# A nanobody interface with C3NG28

The starting design was a 119-residue nanobody (VHH) set against helices and loops of the target, the protein with UniProt accession C3NG28. Every structure and binding effect described here was computed rather than measured.

Target sequence: MLIIIRPSGEIALKSPRSRRNFEHTLANNIRSVIKEGKIWRSQGVLFLEVNDNNKNIEELSKVFGIASFSPVMSIKSYNNNLEDIINKAKEVFAEIVKGKIFSVRAKRIGSHNFTSLDVQRKVGEALYPFSRGVNLENPEVEVFIEIRNDVAYFYYKIIKGPRGLPVGVAGKTVVLFSGGIDSPVATWMMMKRGSIPVILNFNLGGSVHRKFVLEELSVLRKWSGGHKLKLFIVNGTDVLIKLSQIEKRNRVVMLKRVMYKVAERLCDKANAKSITTGESLSQVSSQTMTNLYVTEYGIKYPIFRPLIGFDKEEIVELARKIGTYEYSIKLPEYCAISTKARTSVELDEVLKDEENLNIDYEKVLENSEVIEI

Starting nanobody, numbered sequentially rather than by an antibody scheme: EVQLVESGGGLVKPGGSLRLSCAASGFTFSRYGAAWFRQAPGKEREFVSQIHTTGDTQYADSVKGRFTISRDNAKNSLYLQMNSLRAEDTAVYYCARWGSYIEDLMDIWGQGTLVTVSS

The two are predicted to dock like this:
């Protein structure tokens, strides 16, 4: 089975050198995901030759950088012979248009002795006897003919891909991954921009928390373009015990600052240039404008919050689409995981508390469990 | 009134065993995680063990394999079984409840029970 794969439009707008690099990365990612396929580039598209099965179609639908793809039939049209194209169109499309109102779309790349309109008219005439009629505006079925130089491709399915950029083109980001509903969605959104996520989890819920984080990452692994996901699990309990030394109103922001500071060290270790969180503005009291400002104050890496403007229901909708929602809702509610942050913090107090706590952030990271998914 | 009351402390010889109990009252114990801490003379309070609402447990490295935390939700009680006791285990042992929210942390503490390990 031959498939035409159309890269995301954003890739097509790149300079020729960048476009080749992005297309090469996309091809490598597809090769990593689709086990026994032959893939090559040609004139702005990718071709994949693979065994016809639903699993390959499902996997291909999760590769970032793909706008759409179509299974095709093809012929070589020596001397631009329209009769060969018309005859093949009847073979491929007669059953597809049978008893239906249809339309024909054609496009051409290269030089030909006919126009796209000529192809549409001639093929439409040939298919009409099998059909119930033609309607260019509201057909029941649309069939496509794409002529690339001396090869004609015939398809009637256009399967949507996830768009975005190929995972790997945008470097690494450290994701603070709690395992709730929001952090897996934020991870997915960063992969959609071509970033490789390095996962940092502060485990407050023991082995059950660990289990569902692993389940969520197994789902996200299906979207990673064949890239493995590296997980660092930090024992969050030791940090929480230290926080007992400071005022209650400062504890949530301080916990987040500790997480950010450990994430900084992981950025250094993993050669990542950003930290990503699943935080939305004002979703909870600890995520007010003032509290987010204090949380990130003095952090040397940019903090990306892909969900900052998202409503909770929008996040849930994405989580269901991605497939992580069902595991996120099974995460046990531990008393020490929830937050009710009731008041805004003051920057100077938080900084003084941080100095007094004197947490060794590198040691916290060194004591982490490391897993590759 | 929300309370945690420890009992079972005392004098024990090295290599001996002791079982601490913590009775919870004034709240639904089964909805909360619980922990044991200890404080030796002249030292800071340190984590010993905790048990989540799910039954998952964690131990400080210094007590792993020797101490066992357990809970009986029907009796609103937390336990610490201490075996192979050493002189360095001498401390006041405290029962604590995890708060419902992160900012609460260990929000309720007992008064403590003294354990002395001596020849």
């Amino acid at each position: 089975m031959l498939i035409i794969i159309r890269p995301s439009g954003e890739i097509a707008l790149k300079s020729p050198r960048s476009r080749r690099n992005f297309e090469h990365t996309l091809a490598n990612n597809i090769r990593s995901v689709i086990k026994e396929g032959k893939i090559w580039r040609s004139q702005g598209v990718l071709f994949l030759e693979v065994n016809d099965n639903n699993k390959n179609i499902e996997e291909l639908s999760k590769v970032f950088g793909i706008a759409s793809f179509s299974p095709v039939m093809s012929i070589k049209s020596y001397n631009n012979n329209l009769e060969d194209i018309i005859n093949k169109a009847k073979e491929v499309f007669a059953e597809i248009v049978k008893g239906k109102i249809f339309s024909v779309r054609a496009k051409r790349i290269g030089s030909h002795n006919f126009t796209s309109l000529d192809v549409q008219r001639k093929v439409g005439e040939a298919l009409y006897p099998f059909s119930r009629g033609v309607n260019l505006e509201n057909p029941e079925v649309e069939v496509f003919i794409e002529i690339r130089n001396d090869v004609a491709y015939f398809y009637y399915k256009i399967i949507k891909g996830p768009r975005g950029l190929p995972v790997g083109v945008a470097g690494k980001t450290v994701v603070l991954f709690s395992g709730g509903i929001d952090s897996p969605v934020a991870t997915w959104m960063m992969m959609k921009r071509g970033s490789i996520p390095v996962i940092l989890n502060f485990n407050l819920g023991g082995s059950v928390h660990r289990k569902f984080v692993l389940e969520e990452l197994s789902v996200l692994r299906k979207w990673s373009g064949g890239h493995k996901l590296k997980l660092f699990i930090v024992n969050g309990t030791d940090v929480l015990i230290k926080l007992s030394q400071i005022e209650k109103r400062n504890r949530v922001v301080m916990l987040k600052r500790v997480m950010y500071k450990v994430a900084e060290r992981l950025c250094d270790k993993a050669n990542a240039k950003s930290i990503t969180t699943g935080e939305s503005l004002s979703q909870v009291s600890s995520q007010t404008m003032t509290n987010l400002y204090v949380t990130e104050y003095g952090i040397k890496y940019p903090i990306f919050r892909p969900l900052i403007g998202f409503d909770k229901e929008e996040i849930v909708e994405l989580a269901r689409k991605i497939g992580t929602y069902e595991y996120s809702i099974k995460l046990p509610e531990y008393c020490a995981i929830s937050t009710k942050a009731r008041t805004s913090v003051e920057l100077d107090e938080v900084l003084k508390d941080e100095e007094n706590l004197n947490i060794d952030y590198e040691k916290v990271l060194e004591n982490s469990e490391v897993i590759e998914i | 009134e929300v309370q945690l009351v420890e009992s079972g402390g005392g004098l024990v010889k090295p290599g001996g065993s002791l079982r601490l109990s913590c009775a919870a009252s004034g709240f639904t114990f089964s909805r909360y995680g619980a922990a044991w801490f200890r404080q030796a003379p002249g030292k800071e309070r340190e984590f010993v063990s905790q048990i989540h609402t799910t039954g998952d447990t964690q131990y400080a490295d210094s007590v792993k394999g020797r101490f066992t935390i357990s809970r009986d939700n029907a009796k609103n009680s937390l336990y610490l079984q201490m075996n192979s006791l050493r002189a360095e285990d001498t401390a006041v042992y405290y029962c604590a409840r995890w708060g419902s929210y992160i900012e609460d942390l260990m929000d309720i503490w007992g008064q403590g029970t003294l354990v002395t390990v001596s020849s």

In CDR2, Gln50 hydrogen-bonded to target Thr237, His52 lay against target Gly205 and Tyr334, and Asp56 bonded to target Ser207. Framework Phe37 and Phe47 covered target Ile241. In CDR3, Trp98, Ile102 and Leu105 met largely nonpolar helix surfaces, Tyr101 and Glu103 followed the loop around target Thr339, and Asp104 formed salt bridges with target Lys248 and Lys340.

## CDR2 and CDR3 around target Thr237

Round 1 tried Gln50Asn+Trp98Ile+Tyr101Gln, and predicted binding deteriorated. Besides Gln50, the edits removed two aromatic side chains: Trp98, which had rested on target Thr237 and Leu240, and Tyr101, which had lain along target Ser338 to Lys340. The variant could not be placed reliably, so its contacts offered no explanation, and the starting design was retained.

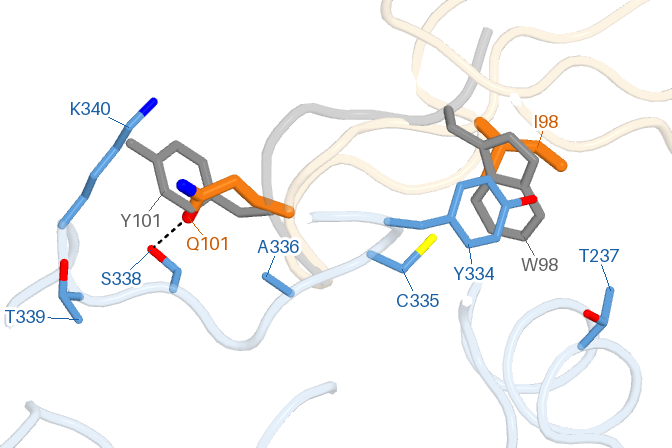
Tyr101Gln and Trp98Ile near target Thr237, Tyr334 and Ser338 to Lys340, with old side chains gray, new ones orange and target residues blue. Each close-up shows one of several predicted models, with close polar atoms joined by dashes; only those that persist from model to model count as bonds in the text.

In round 2, the Gln50Ser+Trp98Tyr+Tyr101Thr variant's predicted affinity stayed about level with the start. Ser50 and Tyr98 only grazed the target, while Thr101 still met target Ser338 and Lys340. New hydrogen bonds from binder His52 to the backbone of target Leu204 and Gly206 may have offset the lost packing. The edits were not kept.

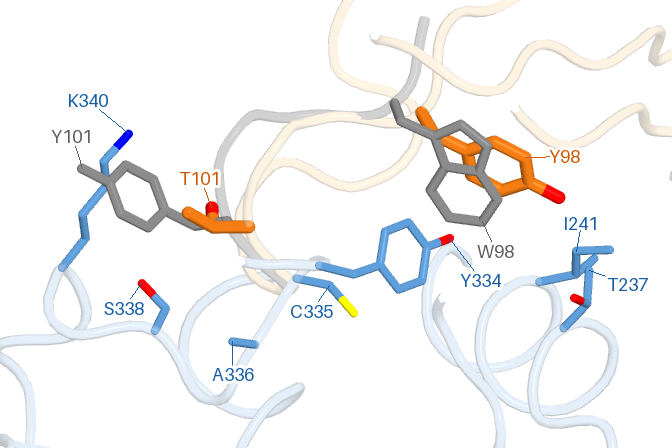
Tyr101Thr and Trp98Tyr with target Thr237, Ile241, Tyr334, Ser338 and Lys340.

In round 3, modelled engagement of the target by the Gln50Lys+His52Tyr+Ser100Arg variant intensified greatly. Lys50 preserved the bond to target Thr237, and Tyr52 kept the histidine's packing while bonding to the backbone of target Leu204. Where Ser100 had only brushed target Ser338, the long, positive Arg100 formed a salt bridge with target Glu333. That pairing plausibly helped, although the round isolated no single edit. This became the best design so far.

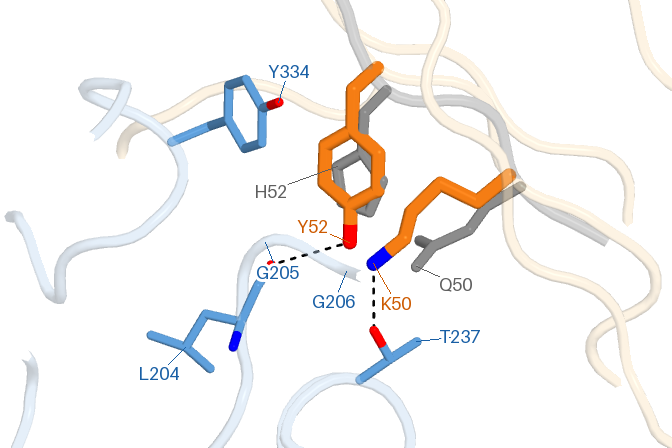
His52Tyr and Gln50Lys with target Leu204 to Gly206, Thr237 and Tyr334.

## CDR1 and the start of CDR3

Round 4, Arg31Phe+Arg100Ser: computed binding deteriorated sharply versus the best design so far. Binder Arg31 had made no lasting contact, whereas Arg100 had paired with target Glu333. Losing that bridge was the likelier cause, but no dependable pose emerged and Phe31 could have contributed. Both edits were dropped.

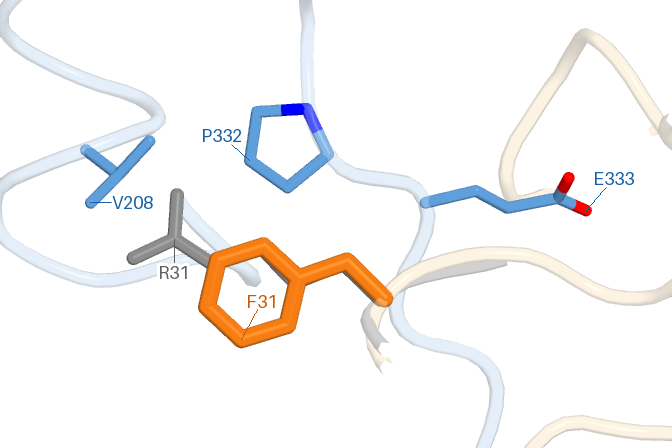
Arg31Phe near target Val208, Pro332 and Glu333, with the old binder laid onto the new pose.

For round 5's Gly99Asn+Arg100Ser variant, predicted binding fell steeply, and it was set aside. Binder Gly99 had no steady partner, and the new residues could not be located with confidence. The edit shared with round 4 again suggested a need for Arg100, though replacing a flexible glycine might also have strained the loop.

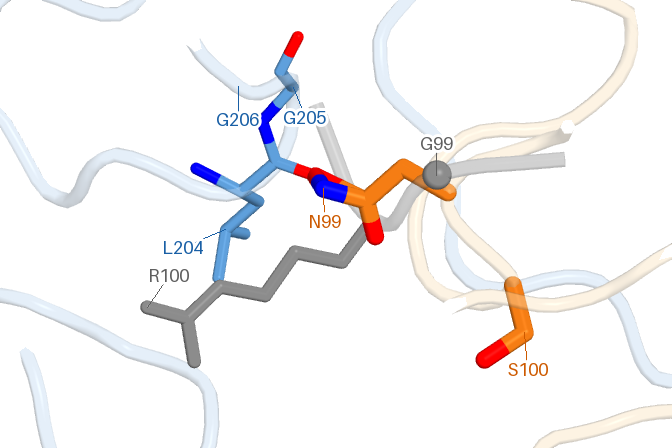
Gly99Asn and Arg100Ser near target Leu204 to Gly206, with the old binder superimposed on the new pose.

In round 6, the Gly33Gln variant's expected affinity stayed roughly level with the best design so far. Glycine had made no steady contact, while glutamine reached target Tyr334 and bonded to the backbone of target Leu204. Binder Tyr52 lost those same two contacts, so the edit seemed mostly to trade interactions. It was not carried forward.

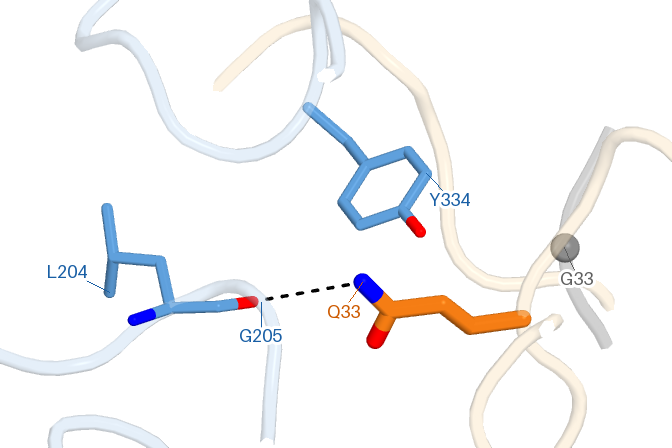
Gly33Gln with target Leu204, Gly205 and Tyr334.

In round 7, modelled engagement by the Tyr52His+Gly99Asn+Arg100Ser variant waned greatly, and it was discarded. The edits removed the side chains that had bonded to target Leu204 and Glu333, and the resulting pose was uncertain. All three variants that restored Ser100 had now fared much worse, which implicated the salt bridge without testing it alone.

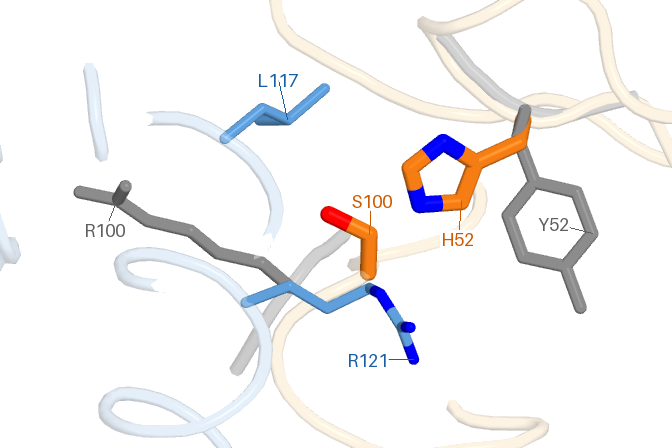
Tyr52His and Arg100Ser near target Leu117 and Arg121, with the old binder laid onto the new pose.

Round 8, Gly33Tyr: predicted binding improved over the best design so far, and the edit was kept. The new ring lay against target Tyr334, where glycine had offered nothing. Binder Tyr52 again gave up target Leu204 and Tyr334, while binder Thr54 and Asp56 gained packing on target Val208 and Ser207, respectively. Since glutamine had also reached Tyr334 without benefit, an aromatic partner probably suited that ring better.

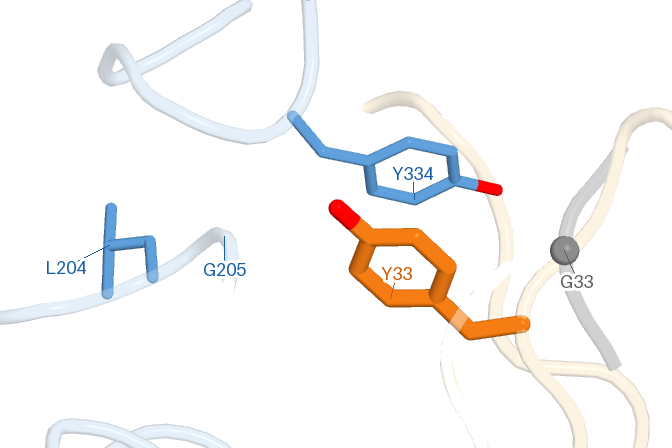
Gly33Tyr with target Leu204, Gly205 and Tyr334.

## CDR2 beside target Gly205 and Asn235

For round 9's Tyr52Thr variant, computed binding deteriorated. Tyr52 had covered target Gly205 and Gly206, but the shorter threonine held no lasting contact. Glycines leave the backbone exposed, and a long, flat side chain probably reached that surface more easily. Tyr52 stayed.

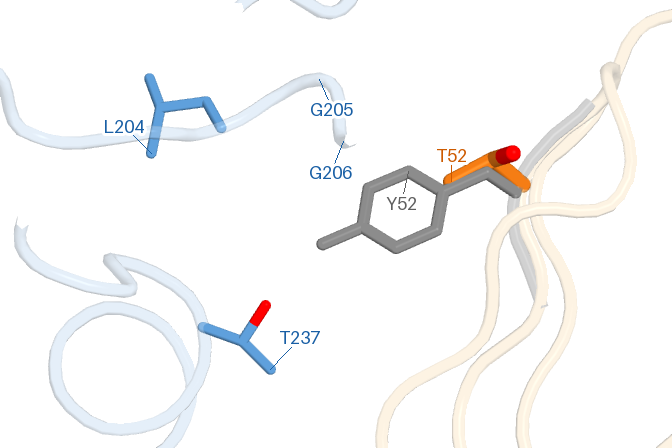
Tyr52Thr with target Leu204 to Gly206 and Thr237.

In round 10, the Gln58Ser variant's predicted affinity probably sank below the best design so far. Gln58 had hydrogen-bonded to target Asn235 and Thr237, whereas serine merely skimmed Asn235. Although still polar, it appeared too short to span the gap, and it was not adopted.

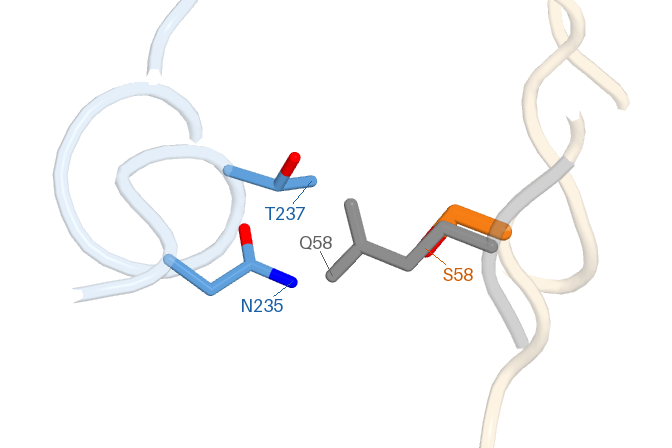
Gln58Ser with target Asn235 and Thr237.

In round 11, modelled engagement by the Gln58His variant intensified. Histidine gave up glutamine's two hydrogen bonds but lay against target Asn235 and Thr237 and bonded to target Asp238. Binder Lys50 and Trp98 also gained packing on Thr237. A ring able both to pack and to donate a hydrogen bond to a carboxylate seemed to suit this patch, and His58 joined the best design so far.

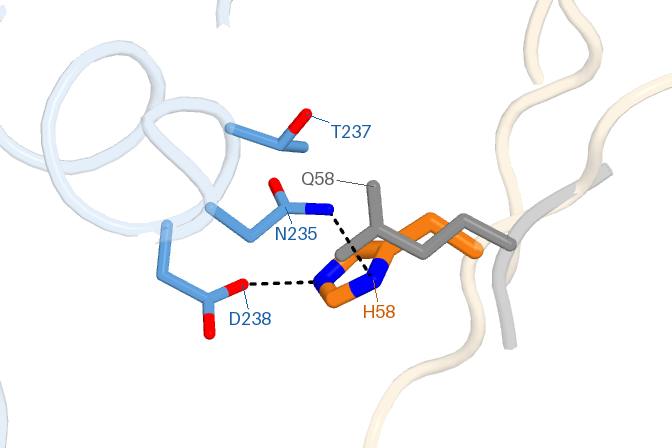
Gln58His with target Asn235, Thr237 and Asp238.

## CDR3 and its neighbours along the target helices

Round 12, Tyr52His+Glu103Asp+Leu105His: predicted binding deteriorated severely versus the best design so far. Tyr52 had covered the target's glycine pair, Glu103 had lain against target Lys248, Thr339 and Lys340, and Leu105 had nestled among target Leu240, Leu243, Ser244 and Arg251. Shorter side chains and a polar ring in leucine's place could each have hurt, but without a trustworthy pose the cause remained open. None was kept.

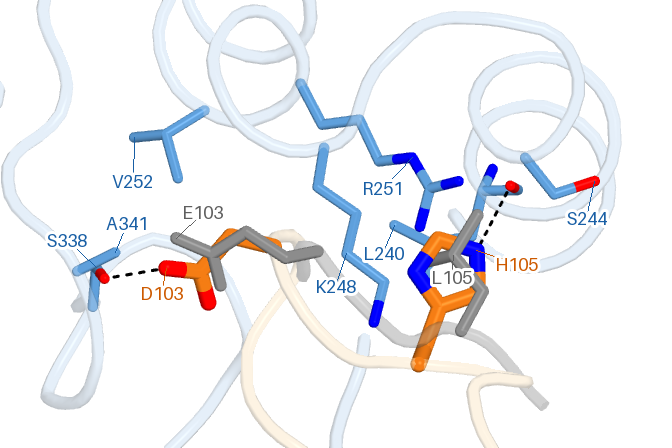
Glu103Asp and Leu105His with target Leu240, Ser244, Lys248, Arg251 and Ser338.

For round 13's Trp98Val variant, expected binding dropped sharply. Tryptophan had spanned target Thr237, Leu240, Ile241 and Tyr334, while valine retained only the packing and backbone hydrogen bond with Tyr334. The small, branched side chain probably left a hydrophobic patch poorly covered, which would also fit the Ile98 variant of round 1. Trp98 remained.

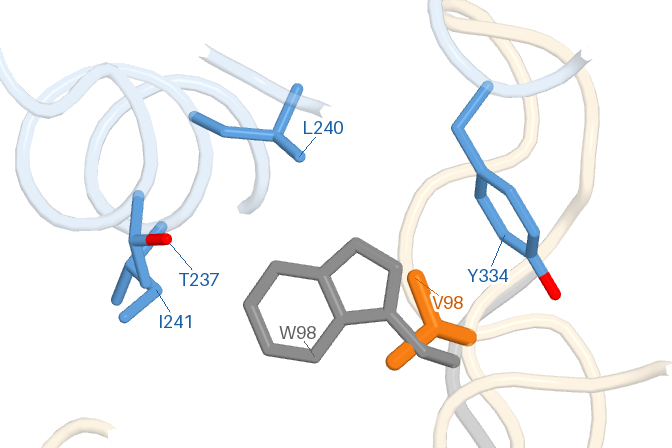
Trp98Val with target Thr237, Leu240, Ile241 and Tyr334.

In round 14, the Tyr33Phe+Asp104Gly variant's predicted affinity sank far below the best design so far, and it was rejected. Phe33 still lay against target Tyr334, though without the backbone hydrogen bond. Gly104 lost the salt bridges to target Lys248 and Lys340, and binder Arg100 also lost its bridge to target Glu333. The missing charge pairs were a plausible cause, but neither edit was tried alone.

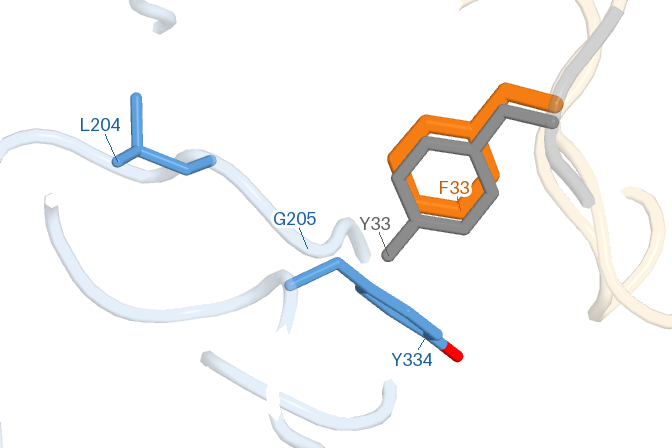
Tyr33Phe with target Leu204, Gly205 and Tyr334.

## The whole interface

The best design overall came from round 11 and carried Gly33Tyr+Gln50Lys+His52Tyr+Gln58His+Ser100Arg. It was predicted to bind far better than the start, with a confidently modelled interface.

Final sequence: EVQLVESGGGLVKPGGSLRLSCAASGFTFSRYYAAWFRQAPGKEREFVSKIYTTGDTHYADSVKGRFTISRDNAKNSLYLQMNSLRAEDTAVYYCARWGRYIEDLMDIWGQGTLVTVSS

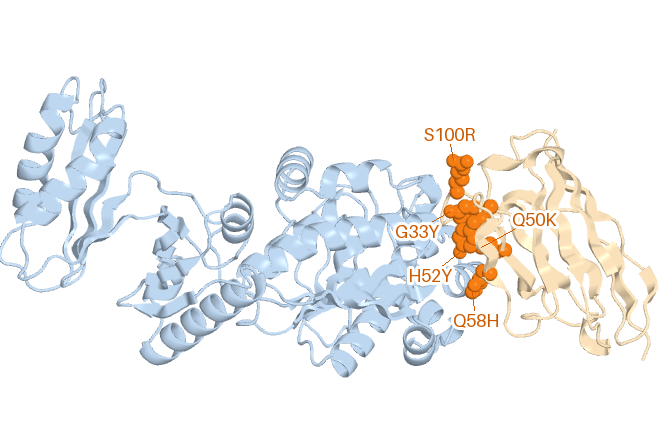
The final complex, with the target pale blue, the binder pale orange and side chains that differ from the start as orange spheres.

The predictions favored large aromatic side chains at three binder positions: Tyr33 against target Tyr334, Tyr52 over target Gly205 and Gly206, and Trp98 across target Leu240 and Ile241. They also favored histidine at position 58, within reach of target Asp238. Single edits supported each of these.

On the less direct evidence of combined edits, they favored complementary charges, with binder Arg100 facing target Glu333 and binder Asp104 facing target Lys248 and Lys340. The preferred binder also kept Lys50 as a hydrogen-bond donor, Tyr101 and Glu103 along the target loop, and nonpolar Ile102 and Leu105 against the helices, though none of these was varied alone. The changes to avoid, by these predictions, were small side chains at 52, 98 and probably 58, and combinations that removed the charge at 100 or 104.